Reading the interface of a minibinder against a DUF3122 protein

The target is a DUF3122 domain-containing protein from unclassified Synechococcales, possibly a single domain of it.

Target sequence: MERSARAIGLSARLVGVAWGECWARKWAGALKRGIRQGWAIALASLFLWLGLWSGFPAPAQASIHSYPEGDPQTGSQIDQIDQQVMYRSRLSLRDNQDQAWQTILFKRIKAGQVIDFQLRLISFPGQAELPHPEALRVEQGNFQQWELPDQTLLDPQLQTVVTSLGQYDAKPLIASLERTAPLTLTVTLADQAPRQLLVPPYVLREWLQLKDLP

Starting binder: DDDDDDDDEEDLKKMEELFQEFVERLAGMEGASEEALEELYFEYVDKFEDKFPYNKNFGKFLKLMQELLQ

Folding the sequences together gives this model.
């Protein structure tokens, strides 16, 4: 498929999808980097000015300058217990149809208490459509199974992308996860056969470490 | 809250810069494989989450990237 050869077509397709009107005409003129970059820059500026800014920002206002970045062991403000700390494990996976997903296990802690423990699955756009609510099935060999409740619709920040993203309560999984044998995540899709994602043992070692972080 | 407005405006500028970076890299990937596009997309999902954790604009940012890729 010529998706990569359609990078110019991506700009023209975005123009057609977004408006189908005079926006393409505005960018027919000279731009600093050409027509495709000009359209992308214009759309980015319009999006950030109109879309991102026009919504009420609802970041956790209690985490002004102290939210952690990625690696829990290098978090800059982890010693401030009255602020939120987030630990994340991120992995890109291929499903059983060789399509890409991002898998993120994250734990958020406030005042020494776990307030959020989520597994997030993000599909590449156009590859899968996730129904909500729909539990995520997790299996470890033939010996253990979990069903993680779908919490995607409870998170306001996700509402514009719920068809390509699922967020699930990880607490049932974490409560009894003890082995590093691979996990199989079975994702139900709208109007398609379910997809299976294999979480390899090295990721499970990371998840077990994340489970025990304070 | 006026302090939140100032912080939001600075954050919006940083988000615009991040999105412009994505766009410039996407533009330089003429002829790139689908796998390269997937890697780019997930790289910027990660970058947004690292810089702006739990930001209400996460879904909007992803949606704009998705529209450029479709």
């Amino acid at each position: 498929m010529e998706r990569s050869a359609r990078a110019i077509g991506l700009s023209a397709r975005l123009v057609g999808v977004a408006w189908g009107e005079c926006w393409a005409r505005k960018w027919a003129g000279a731009l600093k980097r050409g027509i495709r970059q000009g359209w992308a820059i214009a759309l980015a500026s319009l999006f950030l000015w109109l879309g991102l800014w026009s919504g009420f920002p609802a970041p956790a206002q209690a985490s002004i300058h102290s939210y952690p970045e990625g690696d829990p062991q290098t978090g800059s403000q982890i010693d401030q217990i009255d602020q939120q700390v987030m630990y994340r494990s991120r992995l890109s996976l291929r499903d059983n149809q060789d399509q890409a997903w991002q898998t993120i296990l994250f734990k958020r802690i406030k005042a020494g208490q776990v307030i959020d423990f989520q597994l997030r699955l993000i599909s590449f756009p156009g590859q899968a459509e996730l129904p909500h609510p729909e539990a995520l099935r997790v299996e470890q060999g033939n010996f253990q199974q979990w069903e993680l409740p779908d919490q995607t619709l409870l998170d306001p920040q996700l509402q514009t992308v719920v068809t390509s993203l699922g967020q699930y309560d990880a607490k049932p999984l974490i409560a009894s996860l003890e082995r590093t044998a691979p996990l199989t995540l079975t994702v139900t899709l709208a109007d398609q056969a379910p997809r299976q994602l294999l979480v390899p043992p090295y990721v499970l070692r990371e998840w077990l470490q994340l489970k025990d972080l304070p | 809250d006026d302090d939140d407005d100032d912080d939001d405006e600075e954050d919006l500028k940083k988000m615009e810069e991040l999105f412009q970076e994505f766009v410039e890299r996407l533009a330089g990937m003429e002829g790139a494989s689908e796998e390269a596009l997937e890697e780019l997309y997930f790289e910027y999902v990660d970058k947004f989450e690292d810089k702006f954790p739990y930001n209400k604009n996460f879904g909007k940012f992803l949606k704009l990237m998705q529209e450029l890729l479709q």

The 70-residue binder lays its second helix across the target's strands. Its E38, Y41 and F42 gather around target F124, while D46, E49 and D50 face target arginines R88, R90 and R120. A loop carrying Y54 leads into helix 3, which follows the target's Q157–L165 stretch.

Every structure and outcome here comes from a prediction model, and nothing is measured. Each design is built on and compared with the reference, the best design so far. Substitutions are always in the binder.

1. Problem: V45, in helix 2, only grazes target Q102 and I122. What does V45->H do? Solution: The design is far less likely to bind, by the model, which cannot place it with confidence. A larger, polar ring may fit poorly beside I122.

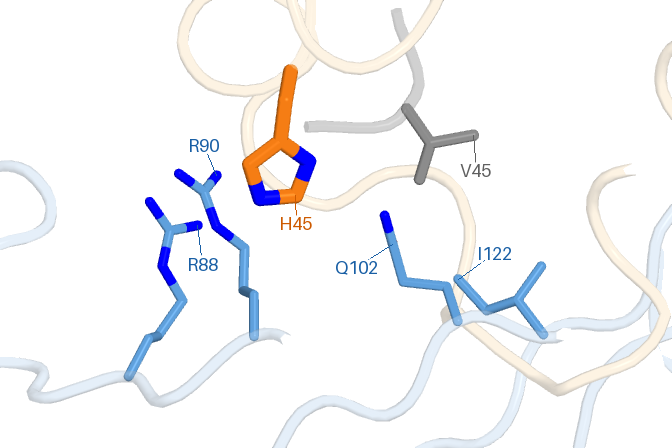
V45->H overlaid on the reference pose near target Q102 and I122, with old side chains gray, new ones orange and target residues blue. The close-ups each come from a single predicted structure, whose polar contacts are dashed; the text counts only contacts that most of the models share.

2. Problem: A27 in helix 1 and E30 in the next loop make no lasting target contact, and L62 in helix 3 brushes target V161 and L165. How does A27->L + E30->I + L62->Q fare? Solution: The calculation disfavors it and finds no reliable pose. A polar glutamine may suit those greasy neighbors badly, but the substitutions cannot be separated.

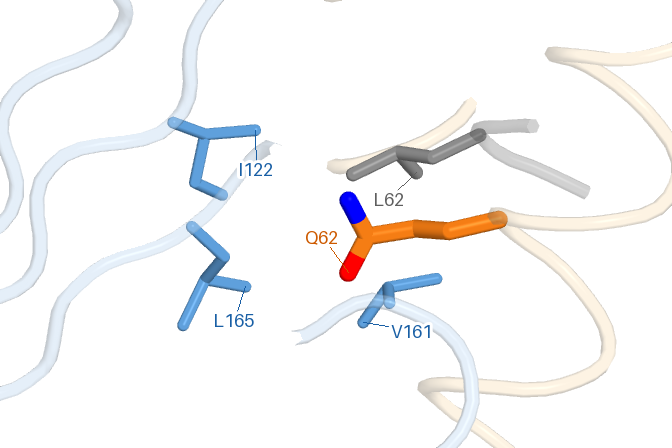
L62->Q with target I122, V161 and L165.

3. Problem: Y41, in helix 2, rests against target F124 and P125. What follows from Y41->W? Solution: It comes out far ahead in the prediction and becomes the reference. The pose shifts, and W41 keeps both contacts, reaches target I122 and hydrogen-bonds to the S123 backbone. The indole probably wins by covering more nonpolar surface while offering an NH donor.

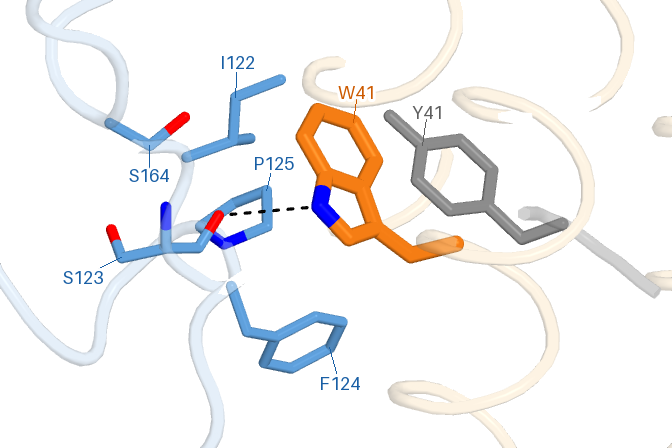
Y41->W with target I122, S123, F124 and P125.

4. Problem: E49, in helix 2, forms a salt bridge with target R120 and a backbone hydrogen bond to R88. Q66, in helix 3, touches target P125. What of E49->Q + Q66->E? Solution: The prediction is about level, so the reference stays. Q49 keeps the R88 bond and hydrogen-bonds to target Q102 and R120, while E66 adds a bond to S164. These may offset the lost salt bridge.

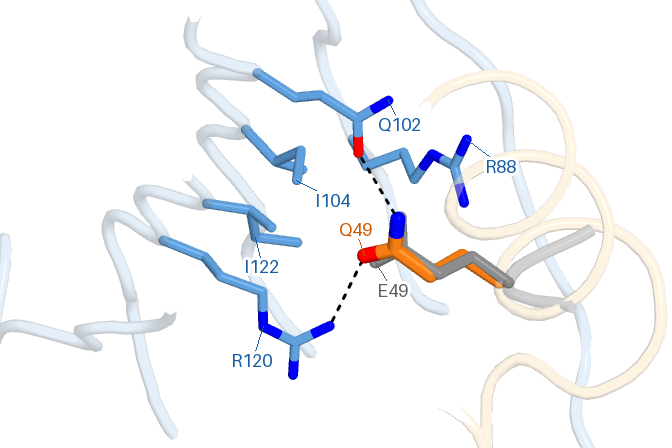
E49->Q with target R88, Q102 and R120, the old binder overlaid on the new pose.

5. Problem: Loop residue Y54 contacts target F106, R108 and Q157 and hydrogen-bonds to R108, while D8 and L12 have no steady partner in this pose. How does D8->L + L12->I + Y54->I compare? Solution: The calculation strongly disfavors it. I54 touches target Q84, R108 and Q157 but loses F106 and the hydrogen bond. With the other two positions still off the interface, the missing tyrosine is the likeliest cause.

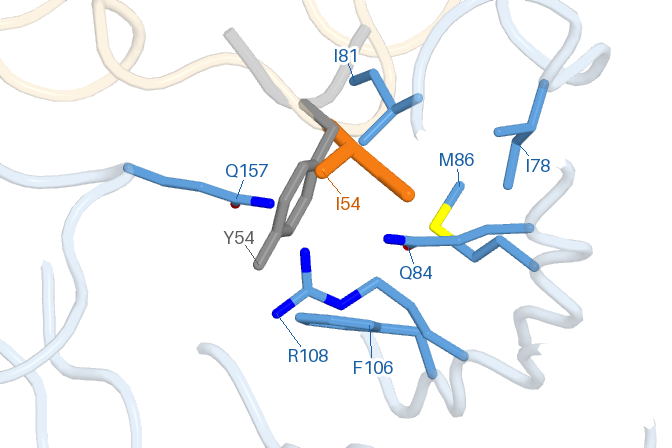
Y54->I with target Q84, F106, R108 and Q157.

6. Problem: E38, in helix 2, pairs with target R94, hydrogen-bonds to Q127 and touches F124. Q66 meets target P125, and E67 has no regular contact. What happens with E38->F + Q66->V + E67->W? Solution: Binding is much less likely, by the model, and no dependable pose emerges. Phenylalanine cannot make E38's polar bonds, a plausible cost, though any of the three could contribute.

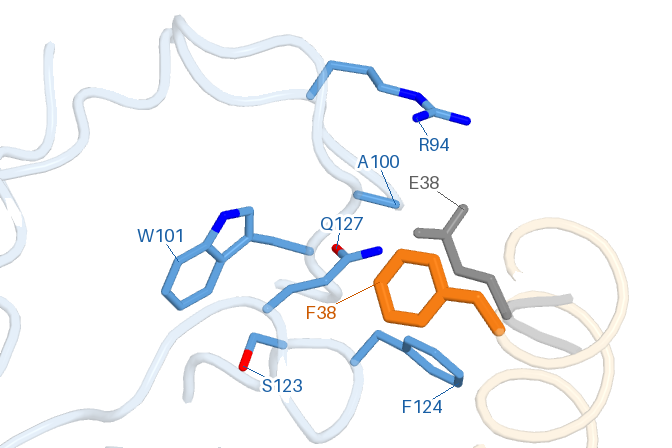
E38->F overlaid on the reference pose near target R94, F124 and Q127.

7. Problem: In helix 2, F42 nestles among target A100, W101, Q102, I122, S123 and F124, and L37 touches F124. Q20 makes no consistent contact. How does Q20->M + L37->M + F42->M fare? Solution: It falls far behind in the prediction, with its placement uncertain. Flexible methionine may fill F42's site less well than a flat ring, although that substitution is not isolated.

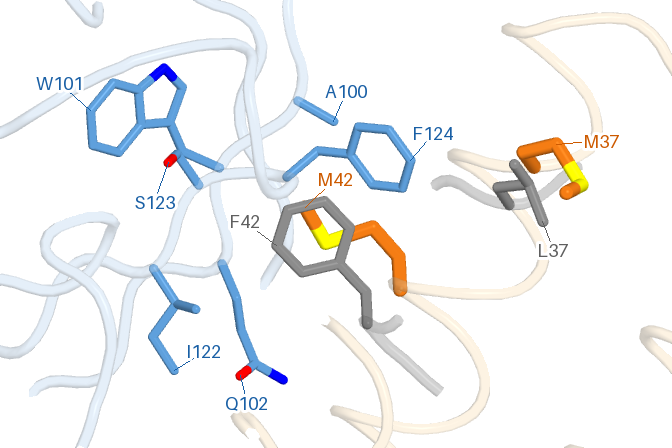
F42->M and L37->M with target A100, W101, Q102, I122 and F124.

8. Problem: Q66 leans on target P125. What does Q66->E do alone? Solution: The calculation has no clear preference, and the reference stands. E66 adds contact with target V162 and hydrogen bonds to T163 and S164, but binder F42 loses target F124 and binder Y54 loses F106. Gains and losses may cancel.

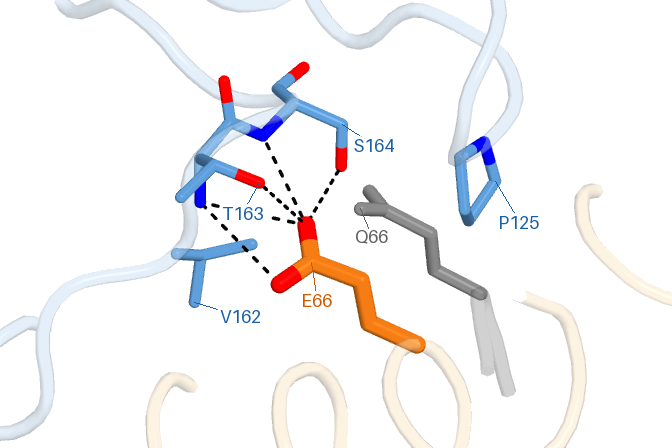
Q66->E with target P125, V162, T163 and S164.

9. Problem: Y54 lies against target F106, R108 and Q157, hydrogen-bonding to R108. What does removing its hydroxyl with Y54->F do? Solution: The design is less likely to bind, by the model. F54 touches target M86 and R108 and makes no hydrogen bond. The ring alone seems insufficient at this partly polar site.

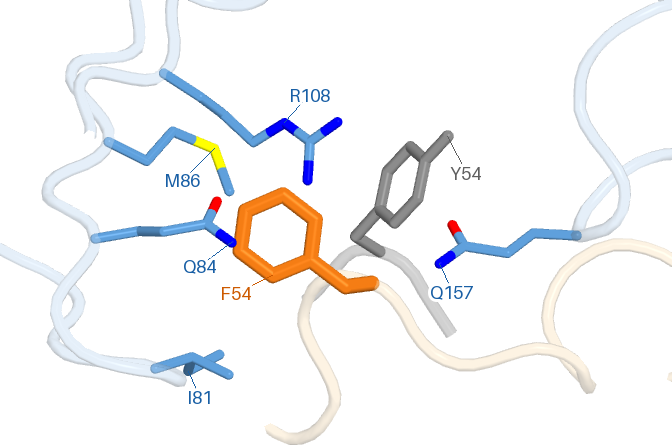
Y54->F with target M86, R108 and Q157, the old binder overlaid on the new pose.

10. Problem: D46, in helix 2, forms a salt bridge with target R90 and a hydrogen bond to Q102, and Q66 touches target P125. What of D46->S + Q66->E? Solution: The calculation favors the pair, and both enter the reference. S46 keeps the R90 contact and Q102 bond without the salt bridge, and E66 touches P125. Since Q66->E alone changes little, the serine or the combination probably helps, though the contacts do not show why.

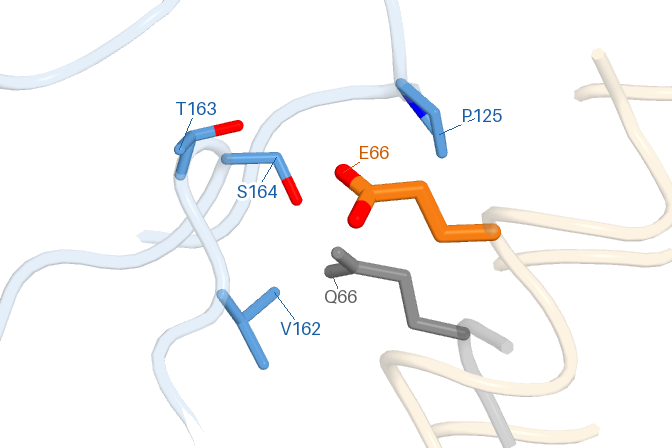
Q66->E with target P125, V162, T163 and S164.

11. Problem: Y54 now sits against target M86, R108 and Q157. How does Y54->F fare in this setting? Solution: It again comes out behind in the prediction. F54 touches target E69, M86 and R108, and its backbone bonds to Q157. Tyrosine has no hydrogen bond to lose here, so the R108 bond cannot fully explain its advantage.

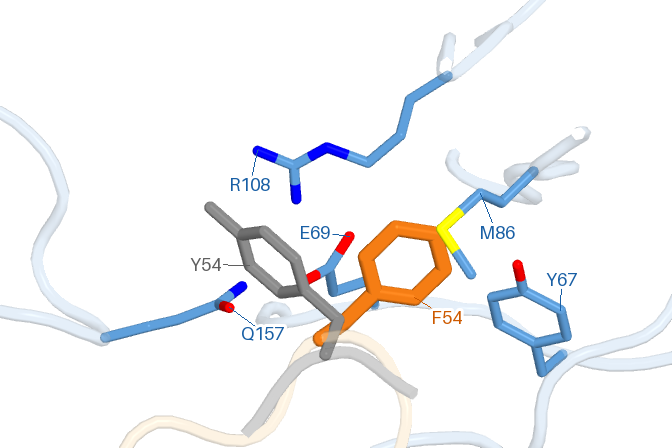
Y54->F with target E69, M86, R108 and Q157, the old binder overlaid on the new pose.

12. Problem: E49 now pairs with target R90 and R120 and keeps its backbone bond to R88, while R25 in helix 1 has no stable contact. What follows from R25->F + E49->N? Solution: The design is heavily disfavored by the calculation. N49 bonds to target Q102 and R120 and touches I104, but loses the R88 bond and both salt bridges. Asparagine may be too short, or F25, still off the interface, may disturb the binder itself.

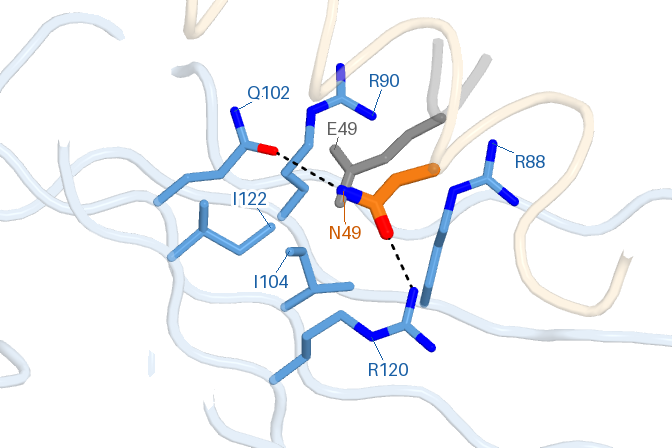
E49->N with target R88, R90, Q102, I104 and R120.

13. Problem: With E49 engaging those same three arginines, what does E49->Q do alone? Solution: The design is about as likely to bind, by the model, and is not kept. Q49 also gives up the salt bridges and meets target Q102, I104 and R120, but it preserves the R88 bond. Length may matter more here than charge.

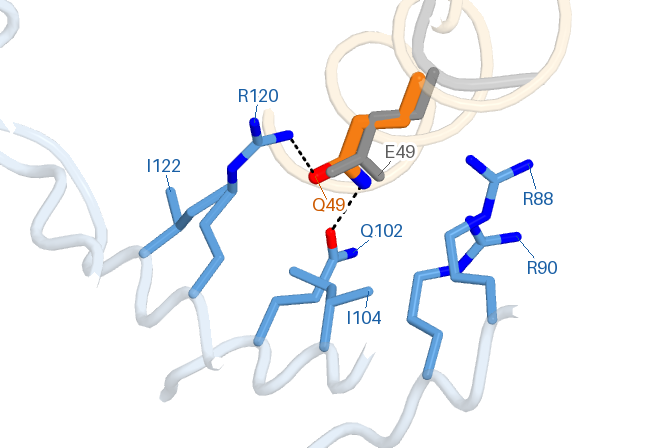
E49->Q with target R88, R90, Q102 and R120, the old binder overlaid on the new pose.

14. Problem: F42 contacts target A100, W101, Q102, I122 and S123. What is the effect of F42->K? Solution: The prediction puts it far behind. K42 retains only Q102, and binder S46 loses its bond to that residue. A slim, charged chain probably cannot replace the ring on this largely nonpolar patch.

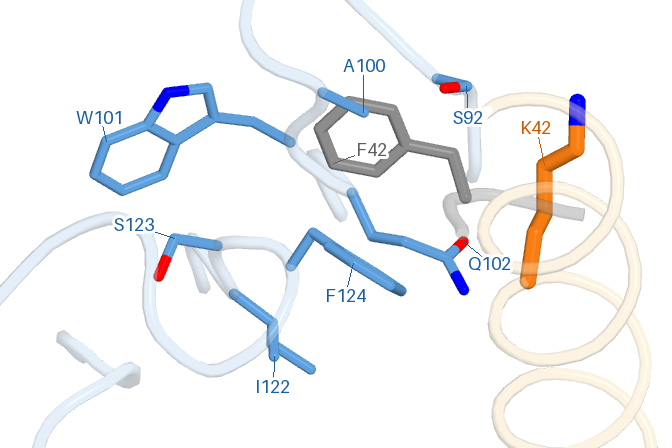
F42->K with target A100, W101, Q102, I122 and S123.

15. Problem: S46 touches target R90 and bonds to Q102, and Y54 touches target M86, R108 and Q157. How does S46->D + Y54->G compare? Solution: By the model, it is far less likely to bind. D46 regains its R90 salt bridge, but G54 merely skims Q157. Losing the tyrosine probably dominates, although reversing the serine substitution may add to the cost.

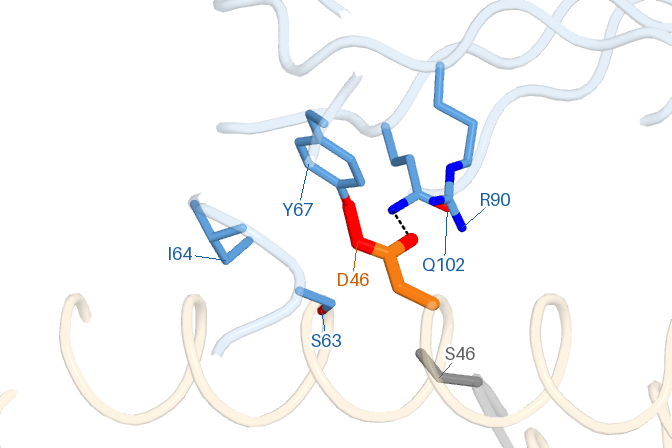
S46->D with target Y67, R90 and Q102.

16. Problem: L37 touches target F124, E49 engages the three arginines, and F58 in helix 3 contacts target R120, L158 and L165. What of L37->K + E49->Q + F58->L? Solution: It comes out ahead in the prediction, and all three join the reference. K37 hardly reaches F124, Q49 bonds to target R88, Q102 and R120, and L58 moves to Q157. Binder F42 regains target F124, and V45 settles against I122. A smaller residue 58 may let helix 2 seat better, but no substitution earns sole credit, and E49->Q alone is neutral.

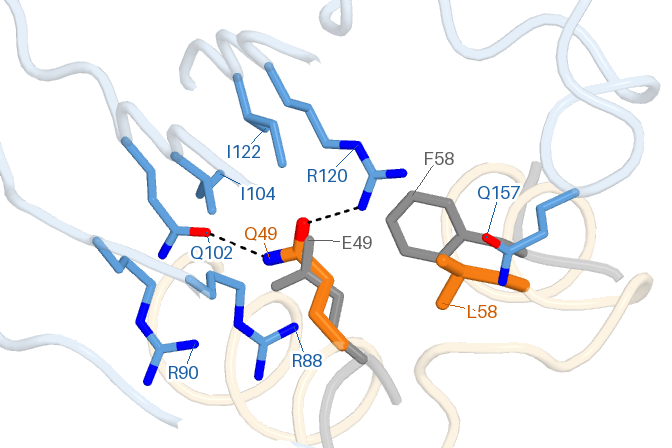
E49->Q and F58->L with target R88, Q102, R120 and Q157.

17. Problem: Loop residue N55 makes a backbone hydrogen bond to target Q157. What does N55->T do? Solution: The calculation rates the two about equally, so the reference remains. T55 keeps the bond, presumably because it depends little on the side chain.

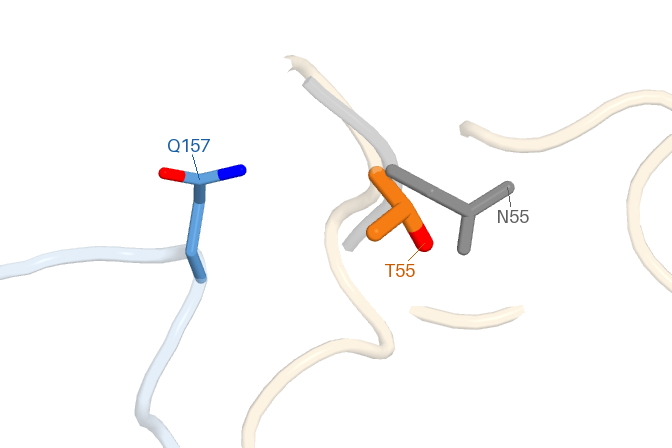
N55->T with target Q157.

The best design overall is design 16, carrying L37->K + Y41->W + D46->S + E49->Q + F58->L + Q66->E. It is far more likely to bind than the start, by the model, and its interface is predicted with confidence.

Final binder: DDDDDDDDEEDLKKMEELFQEFVERLAGMEGASEEAKEELWFEYVSKFQDKFPYNKNLGKFLKLMEELLQ

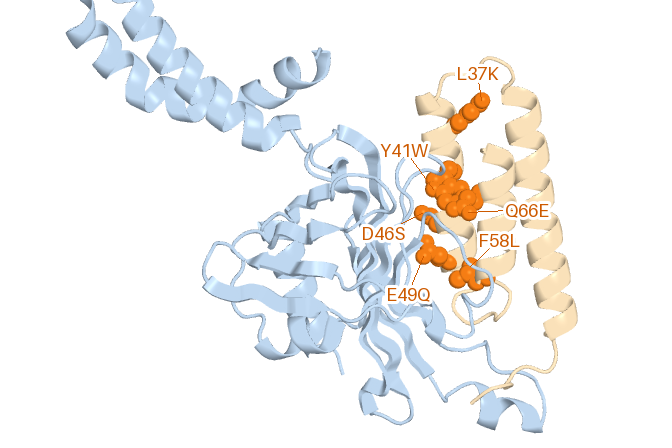
The final complex, with the target pale blue, the binder pale orange and the substituted side chains as orange spheres.

The predictions favor two aromatic anchors on the target's patch around I122 and F124: tryptophan at binder position 41, which also bonds to the S123 backbone, and phenylalanine at 42. They prefer tyrosine at binder position 54, which finally lies against target E69, Q84 and M86 and bonds to the backbones of Y67 and M86.

Around these, the favored binder pairs E38 with target R94 and D50 with R88 and R90, though neither is varied alone. It has a small V45, a small polar S46, and a long polar residue at 49, either glutamate or glutamine. Its loop and helix 3 hold target Q157 through backbone bonds, while E66 bonds to T163 and S164 with no clear benefit by itself.

The predictions argue against lysine at 42, histidine at 45 and phenylalanine at 54. Less certainly, because other substitutions accompany them, they discourage phenylalanine at 38, methionine at 42, asparagine at 49, isoleucine or glycine at 54 and glutamine at 62.